# Fitting a nanobody to a DUF4176 protein

We begin with a nanobody of 126 residues, modelled against its target, a DUF4176 domain-containing protein.

The target: MNVLPIGSVVRLKNGDVKLMILNRAPLYNKNGIIGYFDYSACIYPTGKVEEQVYFFNHENIEEIYFEGYIDEEEELFQKQYQLKMKDIPYERFKIEVSVK

The starting nanobody: QVQLVESGGGLVQPGGSLRLSCAASGFTFSDDDKLQMGWFRQAPGQGLEAVAAINGDGSSTYYADSVKGRFTISRDNSKNTLYLQMNSLRAEDTAVYYCAAADADEDSAFDATVYWGQGTLVTVSS

This is the structural model for those sequences.
């Protein structure tokens, strides 16, 4: 399964805010235990303010407004990502996206 | 050369208990909270499932819902050994159990340095 490139702009289920993807498989510390999500993102269009990022998984996405830049380097990343993440010793967290 | 070696697997009846051990060599377990260790399992035809995890000083633990209350993870950093106490075993616990360690000093799981053991088979006969 392919992950979205960085720079992709999405909206989450039950959310109104547009988010721009910053990282794939970011680590997250949940009460002292490290796991990961599929993505971390900042608010579009204002960008990352201090350390404000949002963590979510691909199944949390309602709409993709823009798919980020894909070149040969991103294609290589996708292949390496697929191989690496099959045997990663971290739990993939599931988190309910806050809706306000 | 870093090596993780699991032991303690075997055949057990439903309701029984086993204690798995994972001995490390080639590096020393650290008390800092960045060296997370865990137990994972893979049943026949299934993907890898996280069972339990513990942080460096043992202050935080995680358990999958399917094992919570029955399994206990612990570590003894002075012996470079990780443990999984498995009680009230069920047929669905049958799997190859793997010990793993990961250095969480990175921003992404993609970049993490990871170590895996070779696995130990646990069979719970029905």
């Amino acid at each position: 399964m392919n992950v979205l490139p960085i720079g992709s702009v999405v909206r989450l289920k039950n959310g109104d805010v547009k988010l721009m993807i910053l990282n794939r498989a970011p680590l997250y510390n949940k009460n002292g235990i490290i796991g990961y999500f599929d993505y971390s993102a900042c608010i579009y269009p204002t960008g990352k303010v201090e350390e404000q990022v949002y963590f979510f998984n691909h199944e949390n996405i309602e709409e993709i407004y823009f798919e980020g830049y894909i070149d040969e380097e991103e294609e290589l990343f996708q292949k390496q990502y697929q191989l690496k993440m099959k045997d990663i010793p971290y739990e993939r967290f599931k988190i309910e996206v806050s809706v306000k | 050369q870093v090596q993780l070696v699991e032991s303690g697997g075997g055949l057990v009846q439903p309701g029984g208990s086993l204690r798995l051990s994972c001995a490390a060599s080639g590096f020393t377990f650290s008390d800092d909270d960045k060296l997370q260790m865990g137990w994972f399992r893979q049943a026949p035809g299934q993907g890898l499932e996280a069972v339990a995890a513990i942080n460096g000083d043992g202050s935080s633990t995680y358990y999958a819902d399917s094992v919570k209350g029955r399994f206990t993870i612990s570590r003894d950093n002075s012996k470079n050994t990780l443990y999984l106490q498995m009680n009230s075993l069920r047929a669905e616990d049958t799997a190859v159990y793997y010990c793993a360690a990961a250095d969480a000093d990175e921003d992404s799981a993609f970049d993490a340095t990871v170590y895996w053991g070779q696995g130990t088979l646990v069979t719970v006969s029905s």

Everything here, structures and binding outcomes alike, comes from computation rather than measurement. Numbering runs sequentially along each chain, with no antibody scheme.

The nanobody's CDR3 loop makes most of the contact, running along the target's backbone at Ala25 and Leu27 and over a helical stretch from Phe77 to Met85. CDR1 and CDR2 meet the target's strand at Ile33 and Ile34, while framework residues Phe40 and Trp116 rest on target Pro89. Each trial changes the best design so far, which we call the reference.

## CDR3 and the target's helix and loops

In our first trial, the binder is altered by F110N and A112S. Its Phe110 lies against target Phe77, Gln80, Tyr81 and Lys84, and the backbone of its Ala112 hydrogen-bonds to that lysine. The predicted grip is greatly loosened, and the variant cannot be placed reliably. Putting a small polar group on a partly aromatic surface is a plausible cause, though the two changes are not separated.

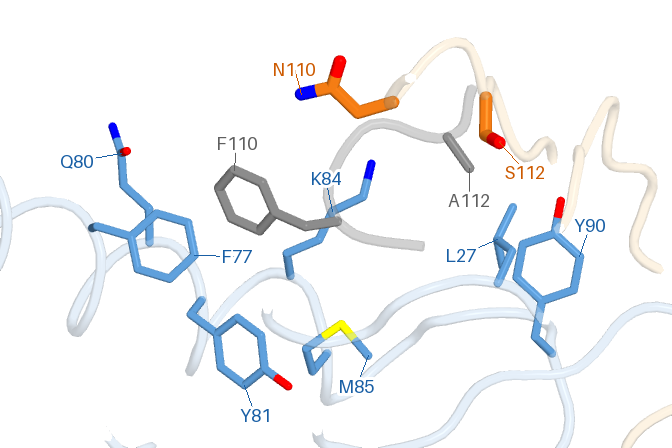
F110N and A112S laid onto the reference pose, with old side chains gray, new ones orange, and target residues including Phe77, Tyr81 and Lys84 blue. Only one of the repeated predictions is pictured each time, with dashes for its possible hydrogen bonds; some don't hold up in repeat predictions, and the text doesn't count them.

Now consider S60N, T61S and F110D. In CDR2, Ser60 hydrogen-bonds to the backbone of target Asn31 and sits against Gly32 and Ile33, which binder Thr61 only grazes; Phe110 covers the helix. Relative to the reference, predicted affinity is sharply lowered, with no dependable pose. Burying a charge in place of the ring would probably be costly, but the CDR2 changes may contribute.

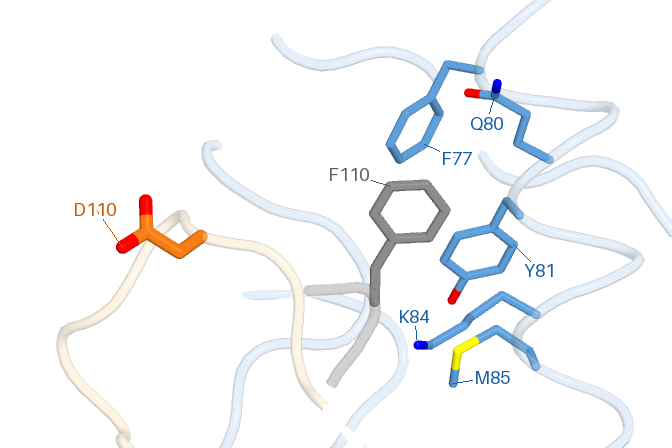
F110D laid onto the reference pose, beside target Phe77, Tyr81 and Lys84.

Next come A104T and D107T. Binder Ala104 touches target Ile34, and binder Asp107 pairs backbone to backbone with target Leu27. Engineered into the reference, these changes loosen modelled binding. Both threonines keep the old contacts, so the contacts leave the loss unexplained.

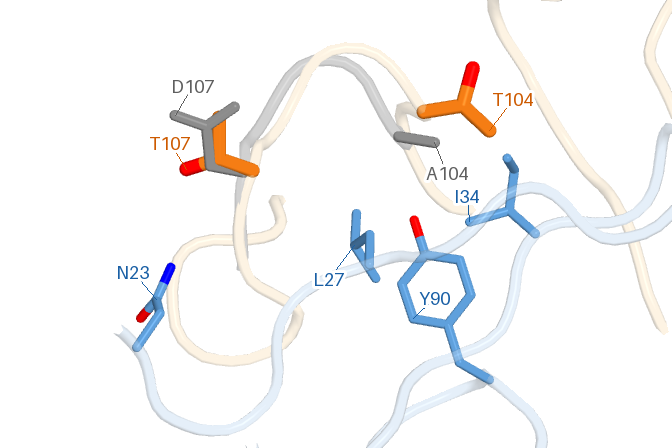
A104T and D107T with target Leu27 and Ile34.

A109S changes a CDR3 alanine whose backbone bonds to target Ala25 and whose methyl group sits among target Tyr36, Met85, Ile88 and Tyr90. The mutant is expected to bind far less avidly than the reference. No trustworthy pose emerges; presumably a hydroxyl gives up water in this hydrophobic pocket and gets little back.

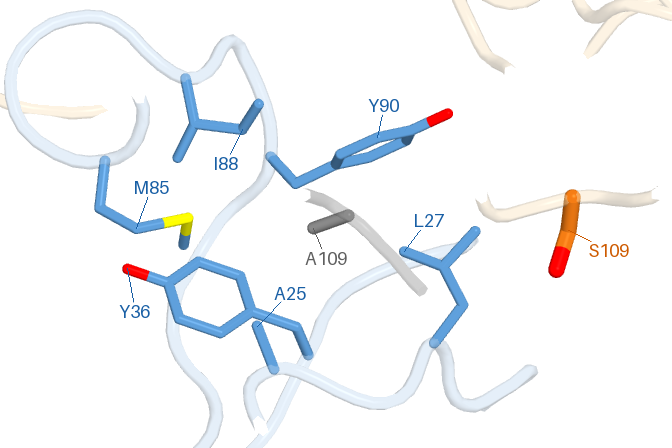
A109S laid onto the reference pose, among target Tyr36, Met85, Ile88 and Tyr90.

The binder is next altered by E106A, at a CDR3 glutamate that only brushes target Leu27. Its computed grip is tightened, and this becomes the reference. Ala106 makes equally little contact, and binder Ser108 actually loses its hydrogen bonds to the backbone of target Arg24 and Ala25. Shedding the charge may help, but the contacts do not explain the gain.

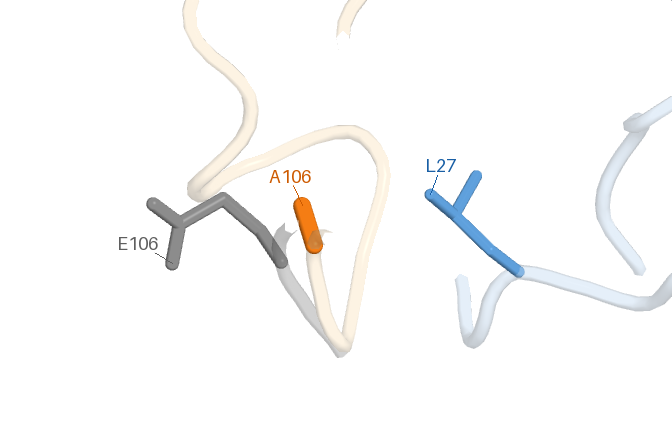
E106A beside target Leu27.

Consider A109V, back in the pocket, where the alanine now touches target Tyr36, Met85 and Tyr90. Predicted affinity is raised, and we carry the valine forward. It keeps those contacts and the backbone bond, and adds packing against target Ala25, Lys84 and Ile88. Next door, binder Phe110 trades target Gln80 for Ala25. Together with the serine result, this suggests a pocket that prefers nonpolar groups and has room for more than a methyl.

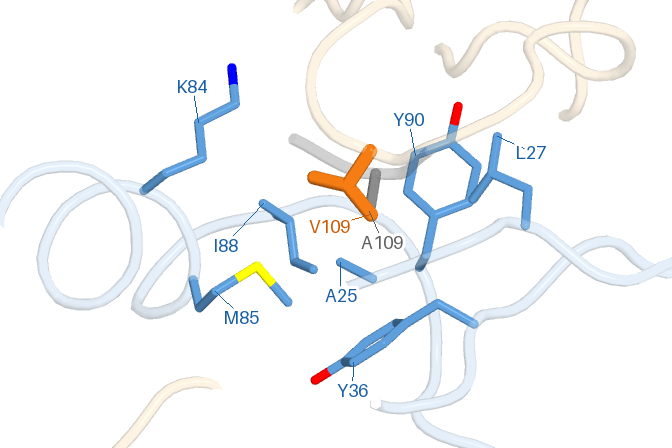
A109V among target Ala25, Tyr36, Met85, Ile88 and Tyr90.

## Around the target's Pro89 and Ile34

A102M lengthens a CDR3 side chain that rests on target Pro89 and Tyr90. Engineered into the reference, it loosens predicted binding. Methionine touches the same pair, but binder Trp116 loses both its hydrogen bond and its packing with target Asp87. In this setting, the extra bulk may nudge the framework away.

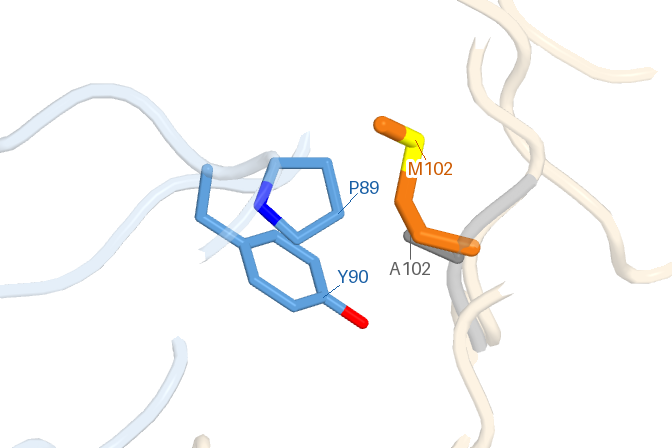
A102M against target Pro89 and Tyr90.

The next trial pairs A102M with F110M. The alanine sits as before, and the phenylalanine touches target Ala25, Phe77, Tyr81, Lys84 and Met85. This double mutant is expected to bind less avidly than the reference. Met102 again meets target Pro89 and Tyr90, while Met110 covers target Phe77, Gln80, Tyr81 and Lys84. Binder Ala112 regains its backbone bond to target Lys84, and binder Val114 reaches target Tyr90. Since A102M alone also loses ground, we cannot blame Met110.

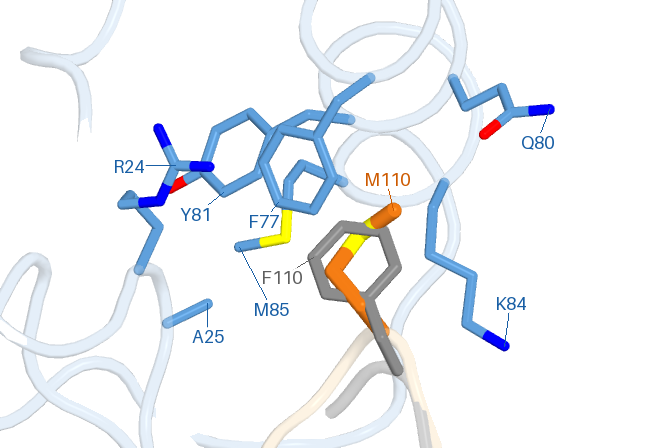
F110M with target Phe77, Gln80, Tyr81 and Lys84.

Over in CDR1, the binder is altered by Q36I. Gln36 lies against target Ile33 and Ile34 and hydrogen-bonds to the latter's backbone. The modelled grip is greatly loosened, and the binder's placement becomes uncertain. Isoleucine looks like a match for those neighbours, but its side chain cannot make the hydrogen bond, which is probably what matters.

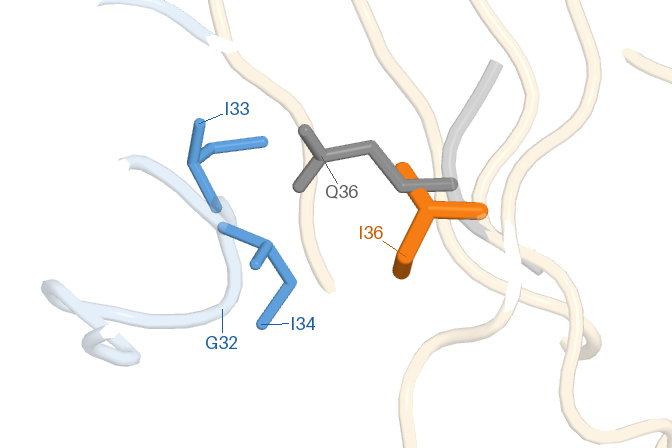
Q36I beside target Gly32, Ile33 and Ile34.

## The rim of the interface

Consider A106V, where the binder's alanine just grazes target Leu27. Predicted affinity is neither appreciably raised nor lowered, so alanine stays. Valine also only skims that leucine, although binder Val109 now packs against it. Either small nonpolar residue seems acceptable here.

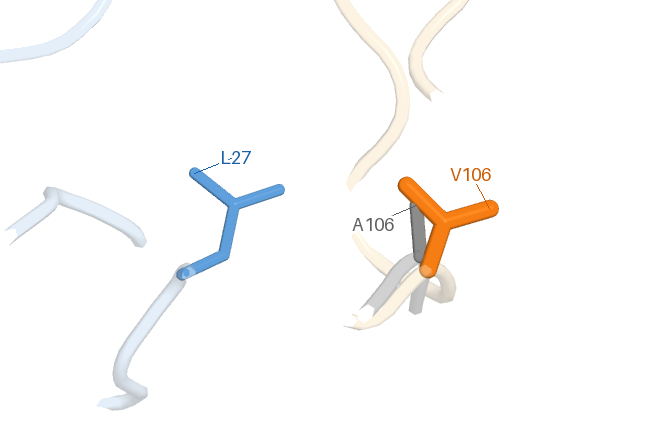
A106V beside target Leu27.

S108V replaces a CDR3 serine in faint contact with the target from Asn23 to Leu27. Engineered into the reference, it roughly preserves computed binding and is not kept. Valine settles against target Asn23 and Pro26, binder Val109 gains target Leu27, and binder Phe110 swaps target Ala25 for Gln80. Added contact at this edge apparently buys little.

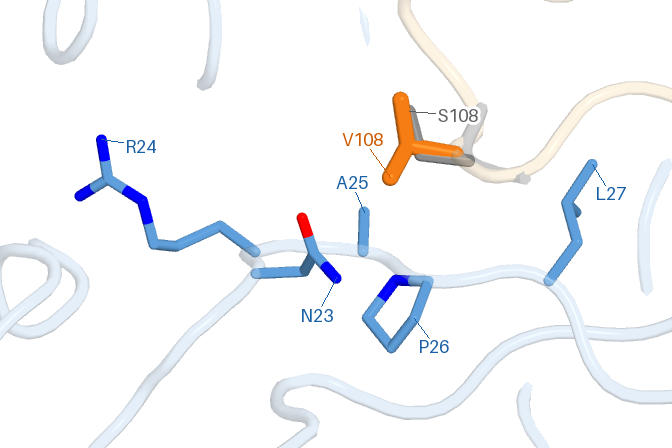
S108V with target Asn23 through Leu27.

In CDR2, T61V removes the hydroxyl from a threonine that hardly reaches target Ile33. The mutant is expected to bind about as the reference does, and threonine stays. Valine is just as peripheral, which suggests that the hydroxyl does little for the interface.

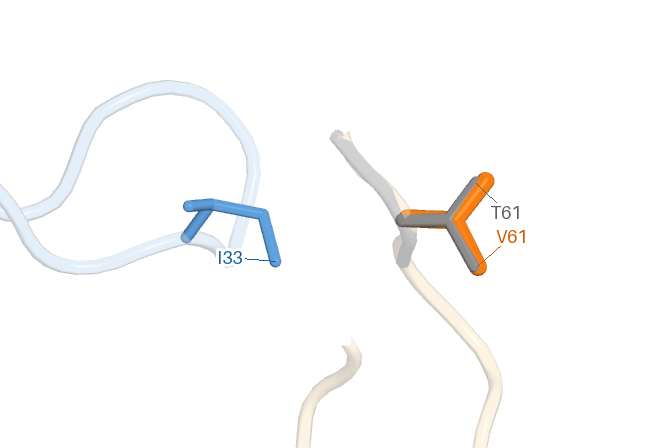
T61V near target Ile33.

The binder is then altered by S108R, again at the serine skirting target Asn23 to Leu27. Its predicted grip is kept much as it was, and the reference stands. Arginine leans on target Asn23 and Pro26, while binder Phe110 loses target Ala25. With serine, valine and arginine faring alike, this position looks permissive.

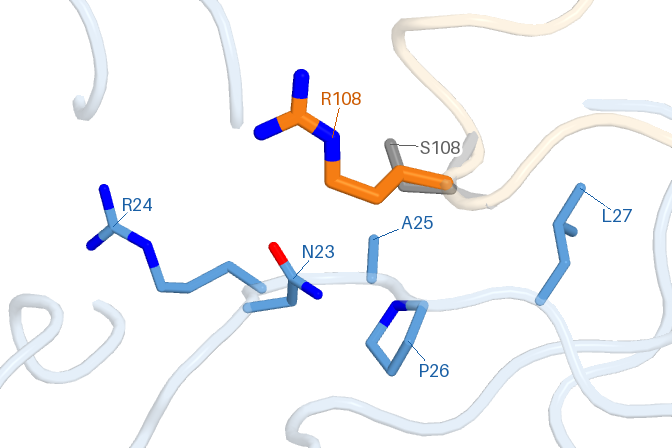
S108R with target Asn23 through Leu27.

## Across the CDR loops

Consider D31S, Y62K and F110M together. In CDR1, Asp31 has no lasting target contact. In CDR2, Tyr62 touches target Ile33 and Glu91 and hydrogen-bonds to the glutamate, while in CDR3, Phe110 spans target Ala25 and the helix. Predicted affinity is raised, and all three changes enter the reference.

Ser31 stays clear of the target. Lys62 forms a salt bridge with target Glu91 and lies against Ile33 and Phe93, despite the like charge of target Lys30 nearby. Met110 covers the helix as it did before, again with binder Ala112 bonding to target Lys84 and binder Val114 reaching target Tyr90. The salt bridge and the flexible methionine are both plausible contributors, but no change is tested alone.

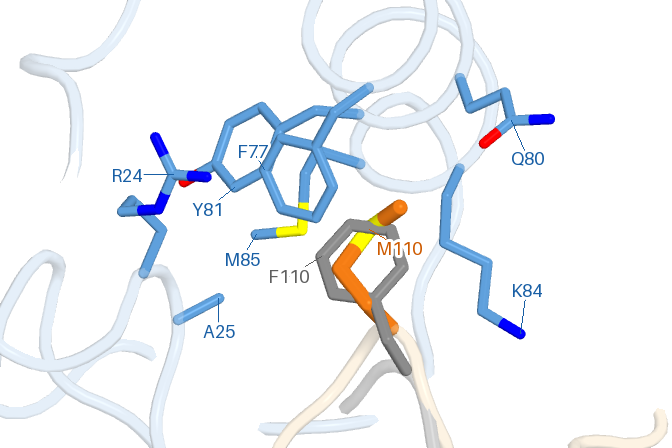
F110M beside target Ala25, Phe77, Gln80, Tyr81 and Lys84.

Now L35I comes with A102M. Leu35, in CDR1, makes no steady contact, and binder Ala102 rests on target Pro89 and Tyr90. Engineered into the reference, the pair tightens modelled binding, and both are carried forward. Ile35 stays off the target, and Met102 keeps the alanine's partners. Binder Lys62 loses target Ile33 and Phe93, and binder Trp116 loses target Ile88, so the contacts offer no explanation. Recall that A102M was a setback earlier: perhaps Ile35, or the changes just adopted, let the binder accommodate it.

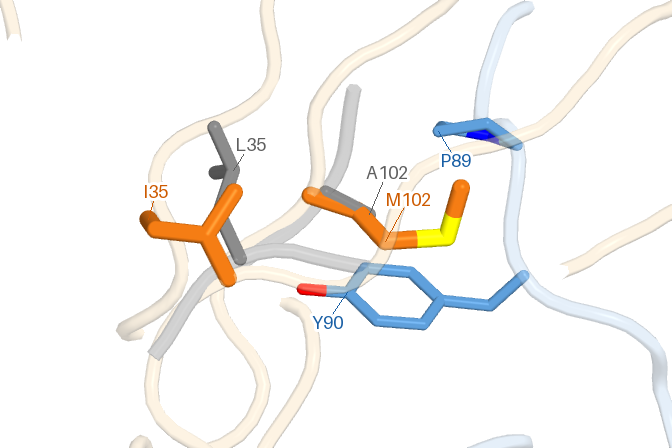
A102M and L35I, with target Pro89 and Tyr90.

Take S60A with M110F. Binder Ser60 bonds to the backbone of target Asn31 and touches Gly32 and Ile33; binder Met110 covers target Phe77, Gln80, Tyr81 and Lys84. The mutant is expected to bind far less avidly than the reference. Ala60 keeps the packing but loses the hydrogen bond, and Phe110 exchanges target Gln80 for Ala25. Binder Val109 also loses target Tyr90, and binder Ala112 its bond to target Lys84. Phenylalanine served in earlier references, which casts suspicion on the missing serine hydroxyl, though either change could be responsible.

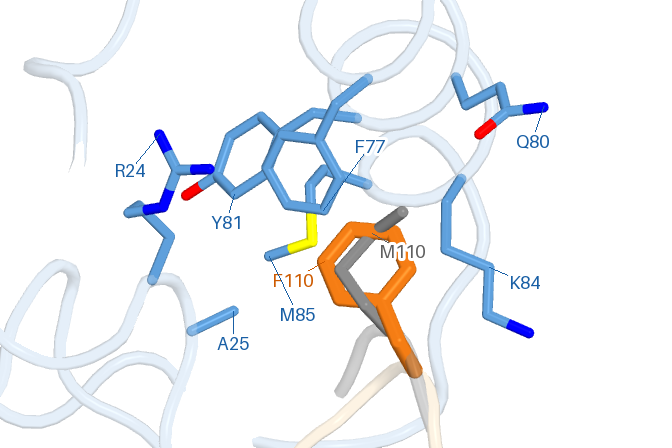
M110F beside target Ala25, Phe77, Gln80, Tyr81 and Lys84.

## The whole interface

The best design overall carries D31S, L35I, Y62K, A102M, E106A, A109V and F110M. It is predicted to bind far better than the start, with a confidently modelled interface.

Its sequence: QVQLVESGGGLVQPGGSLRLSCAASGFTFSSDDKIQMGWFRQAPGQGLEAVAAINGDGSSTKYADSVKGRFTISRDNSKNTLYLQMNSLRAEDTAVYYCAAMDADADSVMDATVYWGQGTLVTVSS

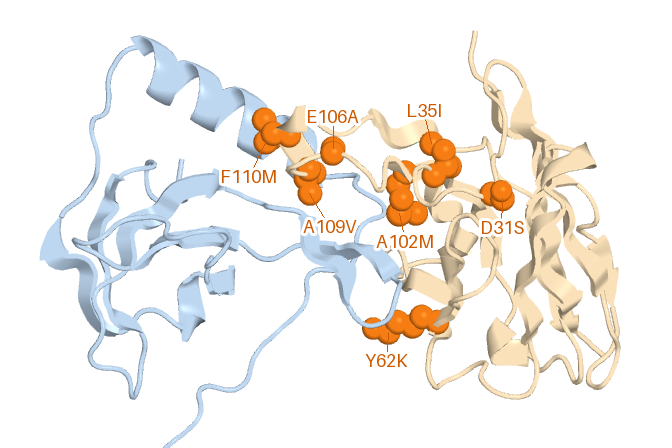
The final complex, with the target pale blue, the binder pale orange, and side chains that differ from the start as orange spheres.

So what does this target want? The predictions favor a CDR3 whose backbone pairs with target Ala25 and Leu27, with valine at 109 filling the hydrophobic pocket and a large nonpolar residue at 110, methionine in our best design, covering the helix. They favor keeping binder Gln36 and probably Ser60, whose side chains bond to the target's backbone. Lysine at 62, facing target Glu91, belongs to a favored combination, while methionine at 102, over target Pro89 and Tyr90, depends on its company.

At the rim, the predictions prefer a small nonpolar residue to glutamate at binder position 106, and tolerate variety at 108. They argue against a polar group at 109, probably against polar or acidic ones at 110, and against giving up a hydrogen bond to the target's backbone merely because the surroundings look hydrophobic.